# Side-chain swaps in a minibinder against a YgiT-type zinc finger protein

The target was the YgiT-type zinc finger domain-containing protein from Paenibacillaceae.

Target sequence: MTITCTCGSVMRLSLRTLIYSSKVEINNVPIYTCESCHRSEVFSAVKGDLTSLIEHIADSQDEPSKIRFDECNELAFLLMKASDQELLHESLMNIIEERINELLDMLLLAKSLNDPAWVEELRGRLRQISDHYVISGTLGRDH

Starting binder sequence: SRRSRRIIREIVEAVARDLERFIRRVRREFGEDNPQVRLVIRVMERRFRRFLREVRRNGLSVEQARRAARFFKRLLNRIYRDLSKQLR

The two are predicted to dock like this:
């Protein structure tokens, strides 16, 4: 999916690495970048999770040096898989369907094991996919 | 390269051994007829077969294979912890 920059040009979505406090790398963050004026902005659908991650890092005394945002956010995960699959010619719909089936399998397991924290995490991940199902259309065409 | 393919094969074999050990352990400790154990085994075997397909079709890099293996290991550990808590 593409959006239009305030300058009128196309903004393209890609996965970028953000550096927080010159110490922590946050990998695979979905960011729109304008081809003309080079303005960038974080994909709005993932902003909440990214902000929460940064707040956690700021409050933590035990920070890892590298954090994978795709492990925290399903839209980032799907974008990462779609980038890999562009090289492998697998359709984006198959990527989404496979991920949903994986999450449903894990949800069934988390319920059976009486792990409510895991159940809530998995429901949140599934909700992220269902809320933003359409964004996948732009990934298969944008490289 | 031959070296990358050898390393990836070793990673896959290590994941397979970890899964095999995990299956034997949960069957022994929690009962092979336990519905939860059967579900765990079915799900984890399905996930391992997916990992194998990705390695064979997609030619994963060494780093991608290591990442997948680490995620798989963390998942096994969480499941074992949850099963163990239910016995208390």
């Amino acid at each position: 999916m593409t959006i239009t920059c305030t300058c009128g040009s196309v903004m393209r979505l890609s996965l970028r690495t953000l550096i927080y406090s010159s110490k922590v790398e946050i990998n695979n963050v979905p960011i729109y970048t304008c081809e003309s004026c080079h303005r960038s902005e974080v994909f709005s659908a993932v902003k909440g999770d990214l902000t929460s991650l940064i707040e956690h890092i700021a409050d933590s005394q035990d920070e890892p040096s590298k954090i994978r945002f795709d492990e925290c956010n399903e839209l980032a995960f799907l974008l990462m898989k779609a980038s890999d699959q562009e090289l492998l010619h697998e359709s984006l719909m198959n990527i989404i369907e496979e991920r949903i089936n994986e999450l449903l399998d894990m949800l069934l397991l988390a319920k059976s094991l009486n792990d409510p924290a895991w159940v809530e995490e998995l429901r949140g991940r599934l909700r992220q996919i269902s809320d933003h199902y359409v964004i996948s259309g732009t990934l298969g065409r944008d490289h | 390269s031959r070296r990358s393919r050898r390393i990836i094969r070793e990673i896959v074999e290590a994941v397979a051994r970890d899964l095999e050990r995990f299956i034997r352990r949960v069957r022994r400790e929690f009962g092979e007829d336990n519905p939860q154990v059967r579900l765990v085994i079915r799900v984890m075997e399905r996930r391992f077969r997916r990992f194998l397909r990705e390695v064979r079709r997609n030619g994963l890099s060494v780093e991608q294979a290591r990442r997948a293996a680490r995620f798989f290991k963390r998942l096994l550990n969480r499941i074992y912890r949850d099963l163990s808590k239910q016995l208390r």

All structures and binding outcomes described here were computed rather than measured.

## 1. p.Arg67Met/p.Asp82Glu

The mutant p.Arg67Met/p.Asp82Glu brought a large predicted loss against the starting binder, which remained the parent sequence. On binder helix 3, Arg67 had lain against target Arg68, and Asp82 against target Leu113 and Asp115. Both positions put like charges together, a problem that glutamate would not relieve. The mutant could not be placed reliably on the target, leaving the cause unclear.

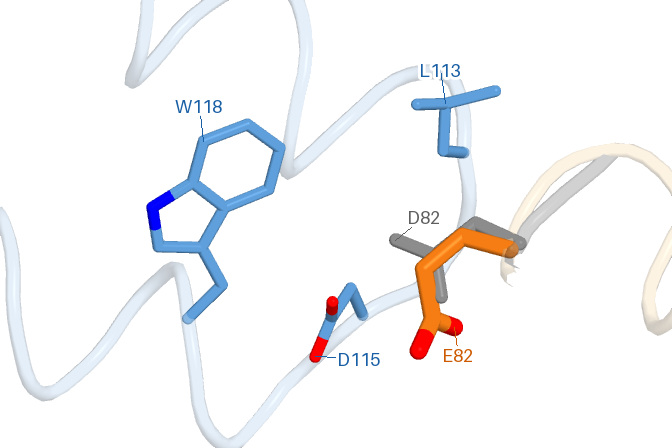
The p.Asp82Glu swap, overlaid on the parent's pose, with the old side chain in gray, the new in orange, and target Leu113, Asp115 and Trp118 in blue. These views use one predicted model apiece and draw its polar contacts as dashes; the text counts only contacts that most of the models share.

## 2. p.Leu39Val

The single swap p.Leu39Val was predicted to weaken binding and was dropped. Leu39, on binder helix 2, had rested against target Leu108 and Leu109. Valine is shorter and less suited to a helix, so it may have reached this hydrophobic pair poorly, although the mutant's position was too uncertain to confirm that.

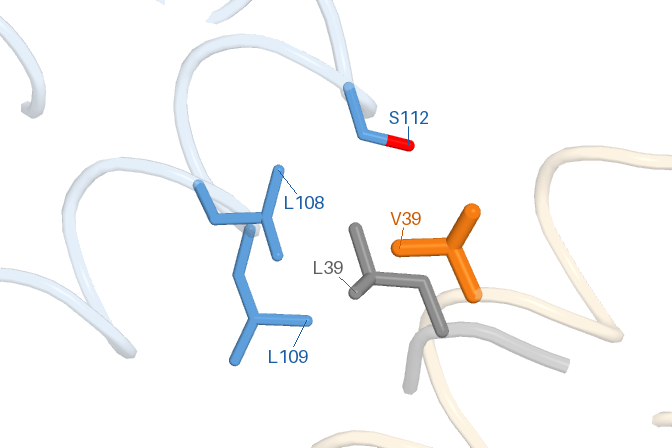
The p.Leu39Val swap beside target Leu108, Leu109 and Ser112.

## 3. p.Gln36Asn/p.Arg38Gln

With p.Gln36Asn/p.Arg38Gln came a predicted gain, and both helix 2 swaps entered the parent sequence. Binder Gln36 had hydrogen-bonded to the backbone of target Ser112. The shorter asparagine kept that bond, added another to Ser112 and touched target Leu113. Binder position 38 made no lasting contact in either form, so the better-fitting amide at 36 was the likelier contributor, though it was not tested alone.

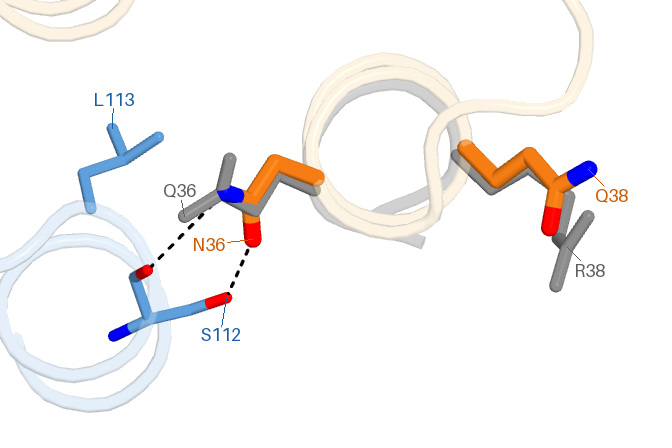
The p.Gln36Asn/p.Arg38Gln swaps with target Ser112 and Leu113.

## 4. p.Gln64Arg/p.Gln86His

The pair p.Gln64Arg/p.Gln86His was predicted to strengthen binding and was carried forward. On binder helix 3, Arg64 replaced a hydrogen bond to target Asp84 with a salt bridge. Farther along, His86 settled against target Asn114, which glutamine had only brushed. Binder Arg47 also gained salt bridges to target Glu98 and Asp105, amid other shifts along helix 2. Either swap could have helped.

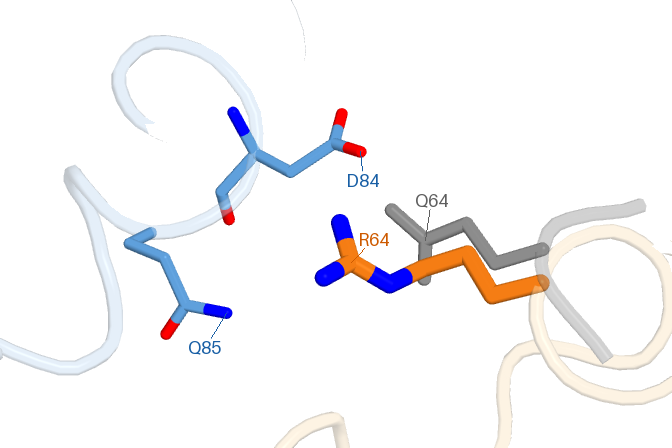
The p.Gln64Arg swap near target Asp84 and Gln85.

## 5. p.Arg50Gln/p.Arg64Ile

For p.Arg50Gln/p.Arg64Ile, the predicted loss was large, and the parent sequence stood. Binder Arg50, on helix 2, had formed a salt bridge with target Glu98, as Arg64 had with target Asp84. The swaps removed both positive charges, but without a dependable model of the complex, charge could not be separated from side-chain shape as the cause.

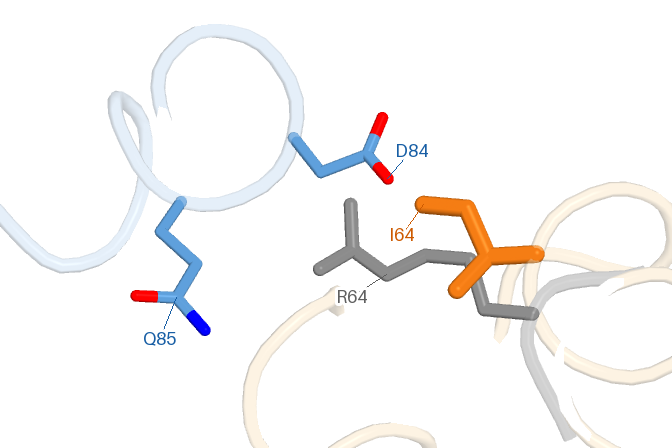
The p.Arg64Ile swap near target Asp84 and Gln85.

## 6. p.Val40Ile/p.Arg57His

Combining p.Val40Ile/p.Arg57His was predicted to weaken binding greatly, so neither was kept. On binder helix 2, Val40 had touched target Leu113, whereas isoleucine met Leu109. In the binder's loop, His57 reached target Leu88, where arginine had lacked a regular partner. These plausible contacts did not explain the loss.

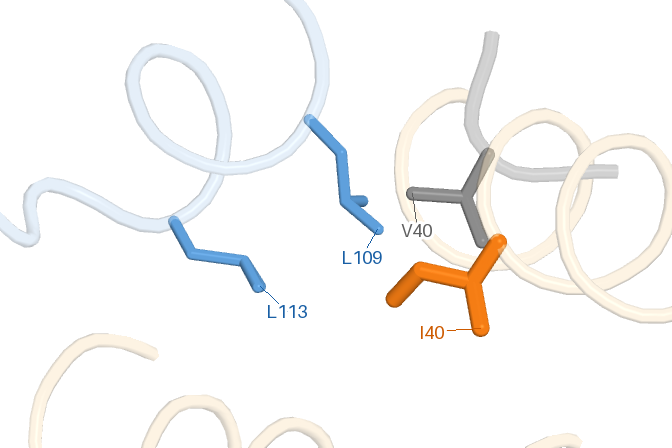
The p.Val40Ile swap with target Leu109 and Leu113.

## 7. p.Arg64Val/p.Arg78Phe

The mutant p.Arg64Val/p.Arg78Phe suffered a large predicted loss and was discarded. On binder helix 3, Arg64 had paired with target Asp84, while Arg78 had paired with target Asp115 and leaned on Trp118. Neither replacement could offer an aspartate a charge or a hydrogen bond. That was a possible cause, but the mutant's placement remained unresolved.

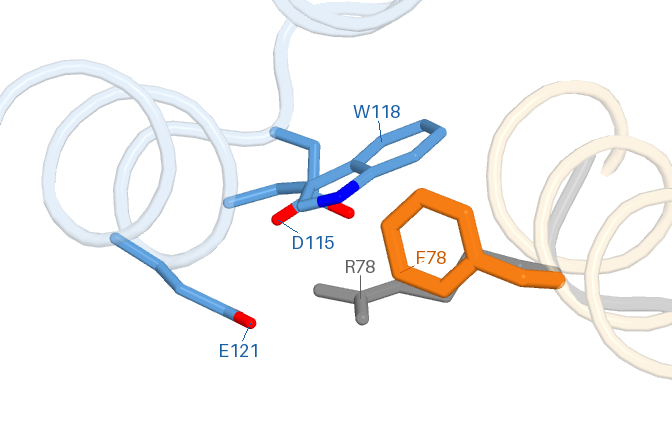
The p.Arg78Phe swap, overlaid on the parent's pose, with target Asp115, Trp118 and Glu121.

## 8. p.Asp82Ser

On its own, p.Asp82Ser gave a predicted gain and joined the parent sequence. Binder Asp82 had held a negative charge next to target Asp115. The small, neutral serine hydrogen-bonded to that aspartate and touched target Trp118, so the benefit probably came from turning a repulsion into an attraction. Elsewhere, binder Arg57 acquired a salt bridge to target Glu90.

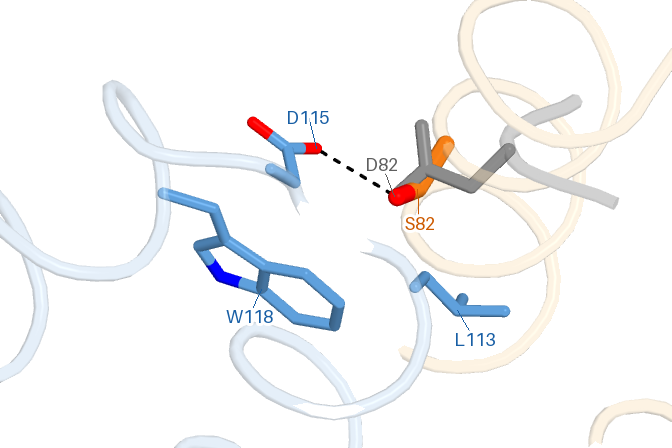
The p.Asp82Ser swap among target Leu113, Asp115 and Trp118.

## 9. p.Glu54Arg/p.Arg67Ile/p.Arg78Gln

Together, p.Glu54Arg/p.Arg67Ile/p.Arg78Gln were predicted to weaken binding sharply and were left behind. Glu54, on binder helix 2, had formed a salt bridge with target Lys81. Arginine reached target Glu98 instead, but set a positive charge beside the lysine.

Binder Arg67 had by now lain on target Met80 and paired with Asp84, whereas isoleucine only grazed the surface. Binder Gln78 stayed on target Trp118 but lost the bridge to Asp115. Any of these broken charge pairs might have contributed.

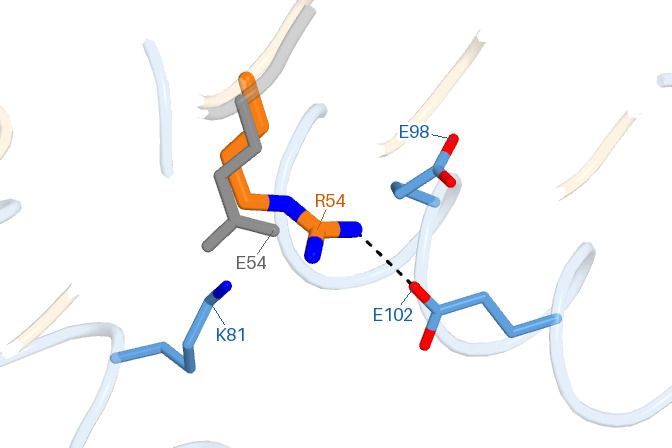
The p.Glu54Arg swap with target Lys81, Glu98 and Glu102.

## 10. p.Leu39Ala/p.Arg50Tyr/p.Ser82Ile

The result of p.Leu39Ala/p.Arg50Tyr/p.Ser82Ile was a large predicted loss, leaving the parent sequence unchanged. No trustworthy arrangement of the complex emerged. In chemical terms, the binder gave up most of the side chain that had covered target Leu108 and Leu109, the charge facing Glu98 and the hydroxyl bonded to Asp115. Their separate costs were unknown.

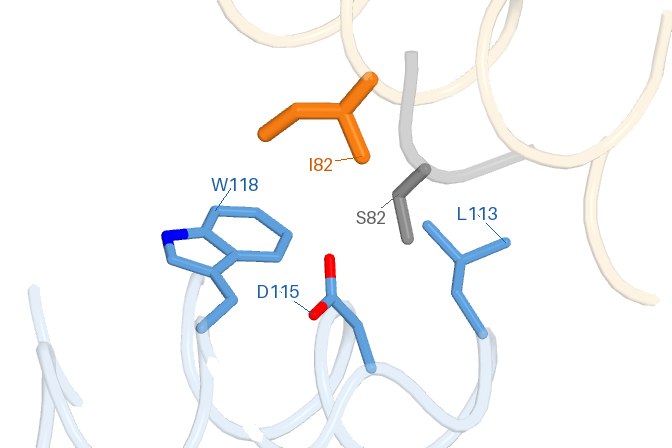
The p.Ser82Ile swap among target Leu113, Asp115 and Trp118.

## 11. p.Arg50Pro

After p.Arg50Pro, predicted binding was essentially unchanged, and the parent sequence was retained. Proline still touched target Glu98 but could not form arginine's salt bridge, and binder Arg57 lost its bridge to target Glu90. Since proline also tends to disturb helices, this tolerance suggested that neither bridge was essential.

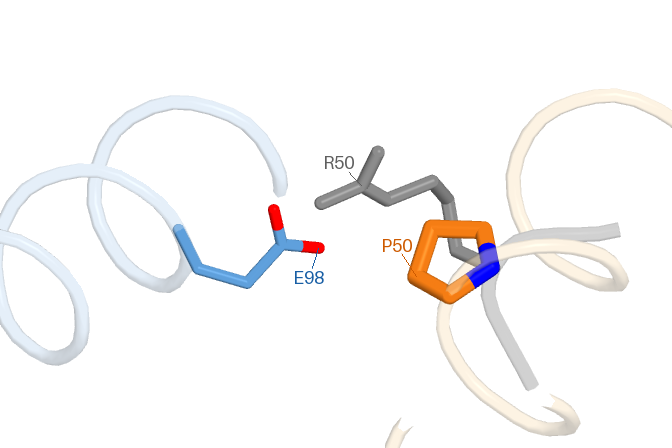
The p.Arg50Pro swap next to target Glu98.

## 12. p.Arg57Val/p.Leu75Trp

The swaps p.Arg57Val/p.Leu75Trp produced a predicted gain, and both were adopted. Leu75, on binder helix 3, had contacted target Met106 and Trp118. Tryptophan kept both, spread onto target Glu102 and Leu103, and hydrogen-bonded to Glu102. Its broad ring and NH group seemed well matched to a hydrophobic patch with an acidic edge. Binder Val57 gave up the bridge to target Glu90, making tryptophan the more plausible source of the gain, though the pair did not prove it.

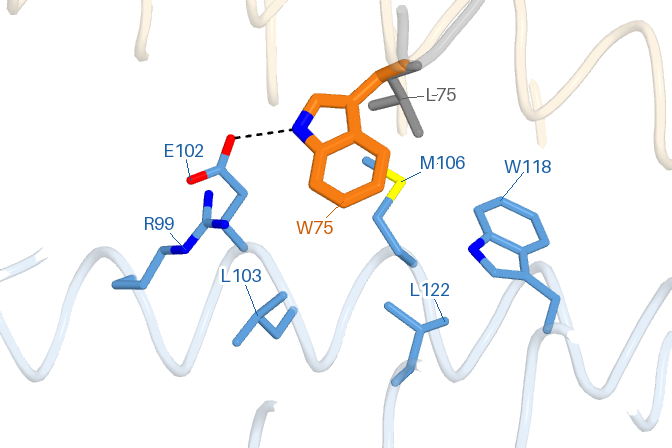
The p.Leu75Trp swap with target Glu102, Leu103, Met106 and Trp118.

## 13. p.Glu54Asn/p.His86Asn

Introducing p.Glu54Asn/p.His86Asn was predicted to weaken binding, and the mutant was set aside. Binder Asn54 found nothing to replace the salt bridge to target Lys81. Binder His86 had lain against target Asn114 and Asp115 and bonded to the Asn114 backbone, while the smaller asparagine only skimmed that loop. Both sites thus appeared to loosen.

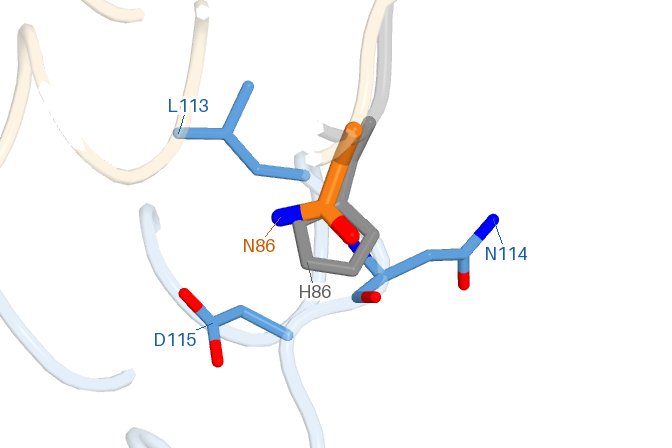
The p.His86Asn swap beside target Leu113, Asn114 and Asp115.

## 14. p.Arg67Ile/p.Trp75Phe

From p.Arg67Ile/p.Trp75Phe came a large predicted loss, and neither swap advanced. Binder Ile67 lost arginine's contact with target Met80 and its bridge to Asp84. Phe75, smaller than tryptophan and lacking its NH, retained only target Met106. This hinted that an aromatic ring alone was insufficient, although the Ile67 swap had also appeared in mutant 9 and could have driven the loss.

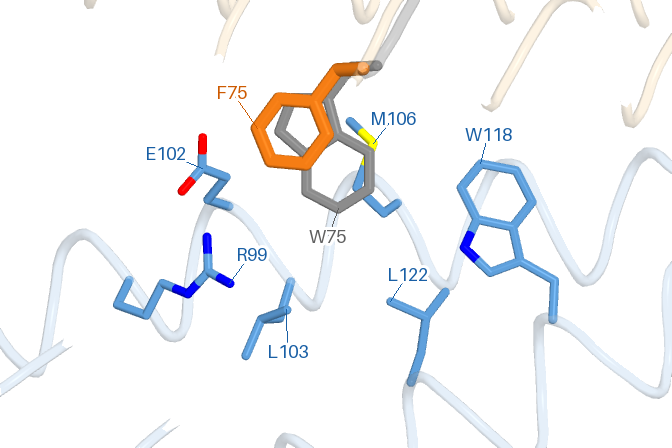
The p.Trp75Phe swap with target Glu102, Leu103, Met106 and Trp118.

## 15. p.Arg46Leu/p.Glu54Ile

The mutant p.Arg46Leu/p.Glu54Ile showed a predicted loss and was not retained. On binder helix 2, Arg46 had formed a salt bridge with target Asp105, and Glu54 with target Lys81. Neither hydrophobic replacement maintained contact, consistent with these sites preferring complementary charges.

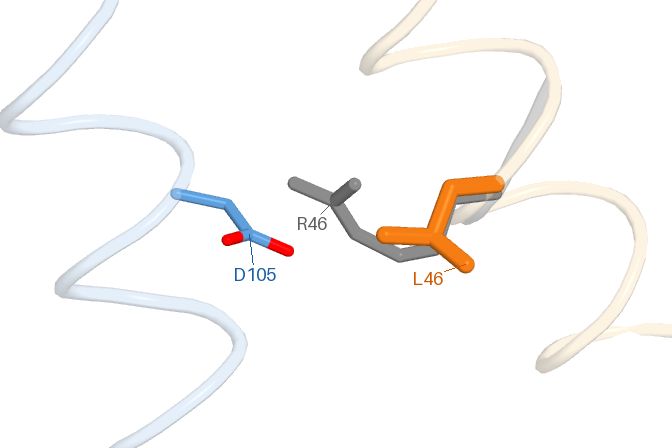
The p.Arg46Leu swap opposite target Asp105.

## 16. p.Arg50His/p.Arg64Tyr/p.Phe71Ile

The combination p.Arg50His/p.Arg64Tyr/p.Phe71Ile was predicted to strengthen binding and became the parent sequence. Binder Tyr64 stayed against target Asp84, trading the salt bridge for a hydrogen bond to target Lys81. Binder His50 scarcely reached target Glu98. On binder helix 3, Ile71 kept target Phe77 but gave up phenylalanine's contacts with target Glu71 and Met80.

Binder Arg47 also came to rest against target Asp105. With so much contact lost, the gain had no obvious explanation, but it showed that arginine was dispensable at binder positions 50 and 64 in this setting.

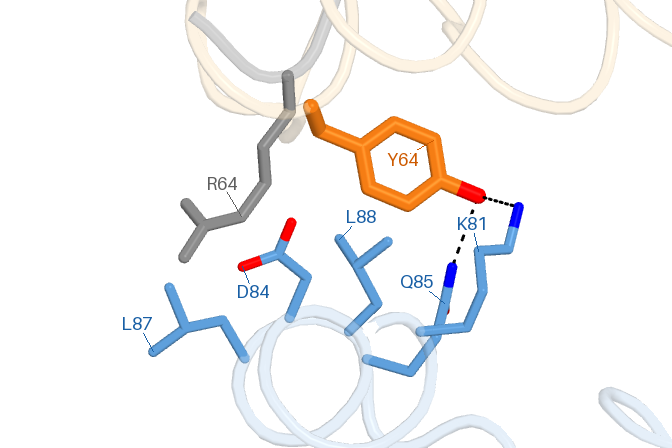
The p.Arg64Tyr swap near target Lys81, Asp84 and Leu88.

## 17. p.Arg47Asn/p.His50Asn/p.Trp75Lys

With p.Arg47Asn/p.His50Asn/p.Trp75Lys, binding was predicted to weaken greatly, and the parent sequence stayed. Arg47, on binder helix 2, had stretched across target Glu102, Asp105 and Met106, with a salt bridge to Asp105. Asparagine offered only a hydrogen bond to that aspartate, and binder Asn50 had no lasting partner.

Binder Lys75 paired with target Glu102 and still touched Met106, but lost Leu103, Trp118 and Leu122. The new salt bridge apparently could not offset the packing lost across the mutant.

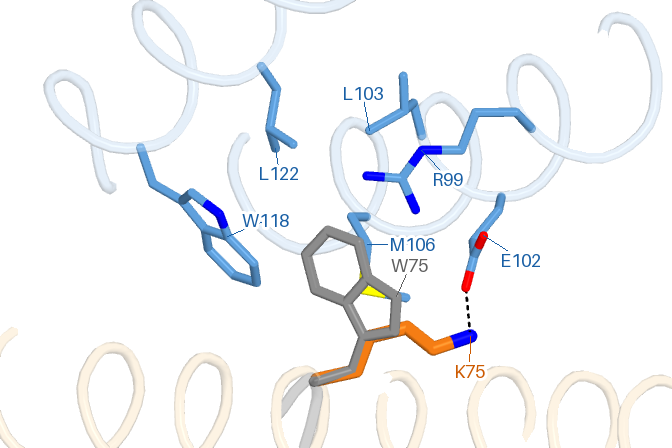
The p.Trp75Lys swap with target Glu102, Leu103, Met106, Trp118 and Leu122.

## The final binder

Mutant 16 was the best overall, with a large predicted gain over the start and a confidently modelled interface. Relative to the starting binder, it carried p.Gln36Asn/p.Arg38Gln/p.Arg50His/p.Arg57Val/p.Gln64Tyr/p.Phe71Ile/p.Leu75Trp/p.Asp82Ser/p.Gln86His.

Final binder sequence: SRRSRRIIREIVEAVARDLERFIRRVRREFGEDNPNVQLVIRVMERRFRHFLREVRVNGLSVEYARRAARIFKRWLNRIYRSLSKHLR

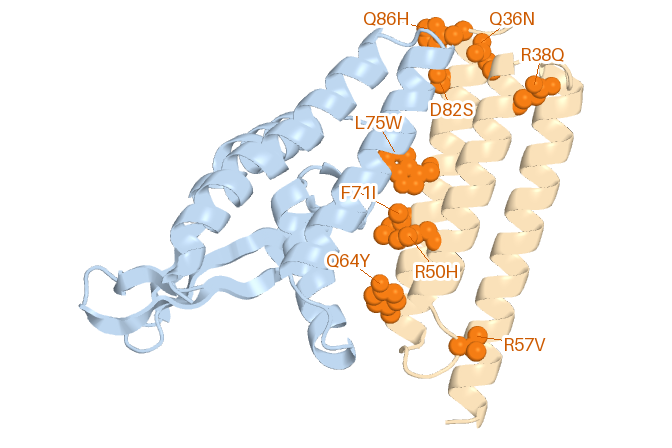
The whole final complex, with the target in pale blue, the binder in pale orange and side chains differing from the start as orange spheres.

## What this target wanted from a binder

The predictions favored hydrophobic cover for target Leu108, Leu109 and Leu113, supplied by binder Leu39, Val40, Val43, Ile79, Leu83 and Leu87. They also favored designs with tryptophan at binder position 75, spanning the patch around target Met106 and Trp118 while bonding to Glu102.

Around that core, the preferred designs matched charges: binder Arg46 and Arg47 with target Asp105, Glu54 with target Lys81, Arg67 with target Asp84, and Arg78 with target Asp115. They offered hydrogen bonds from binder Asn36, Ser82 and His86 to the target stretch from Ser112 to Asp115. Binder position 64 did well with arginine or tyrosine, both long hydrogen-bond donors, while positions 50 and 57 needed no salt bridge.

The predictions argued against shortening binder Leu39 or placing an acid at position 82, the two lessons best supported by single swaps. Less directly, combined swaps argued against replacing binder Trp75 with smaller residues, putting valine or isoleucine at position 64, or removing the matched charges around the core.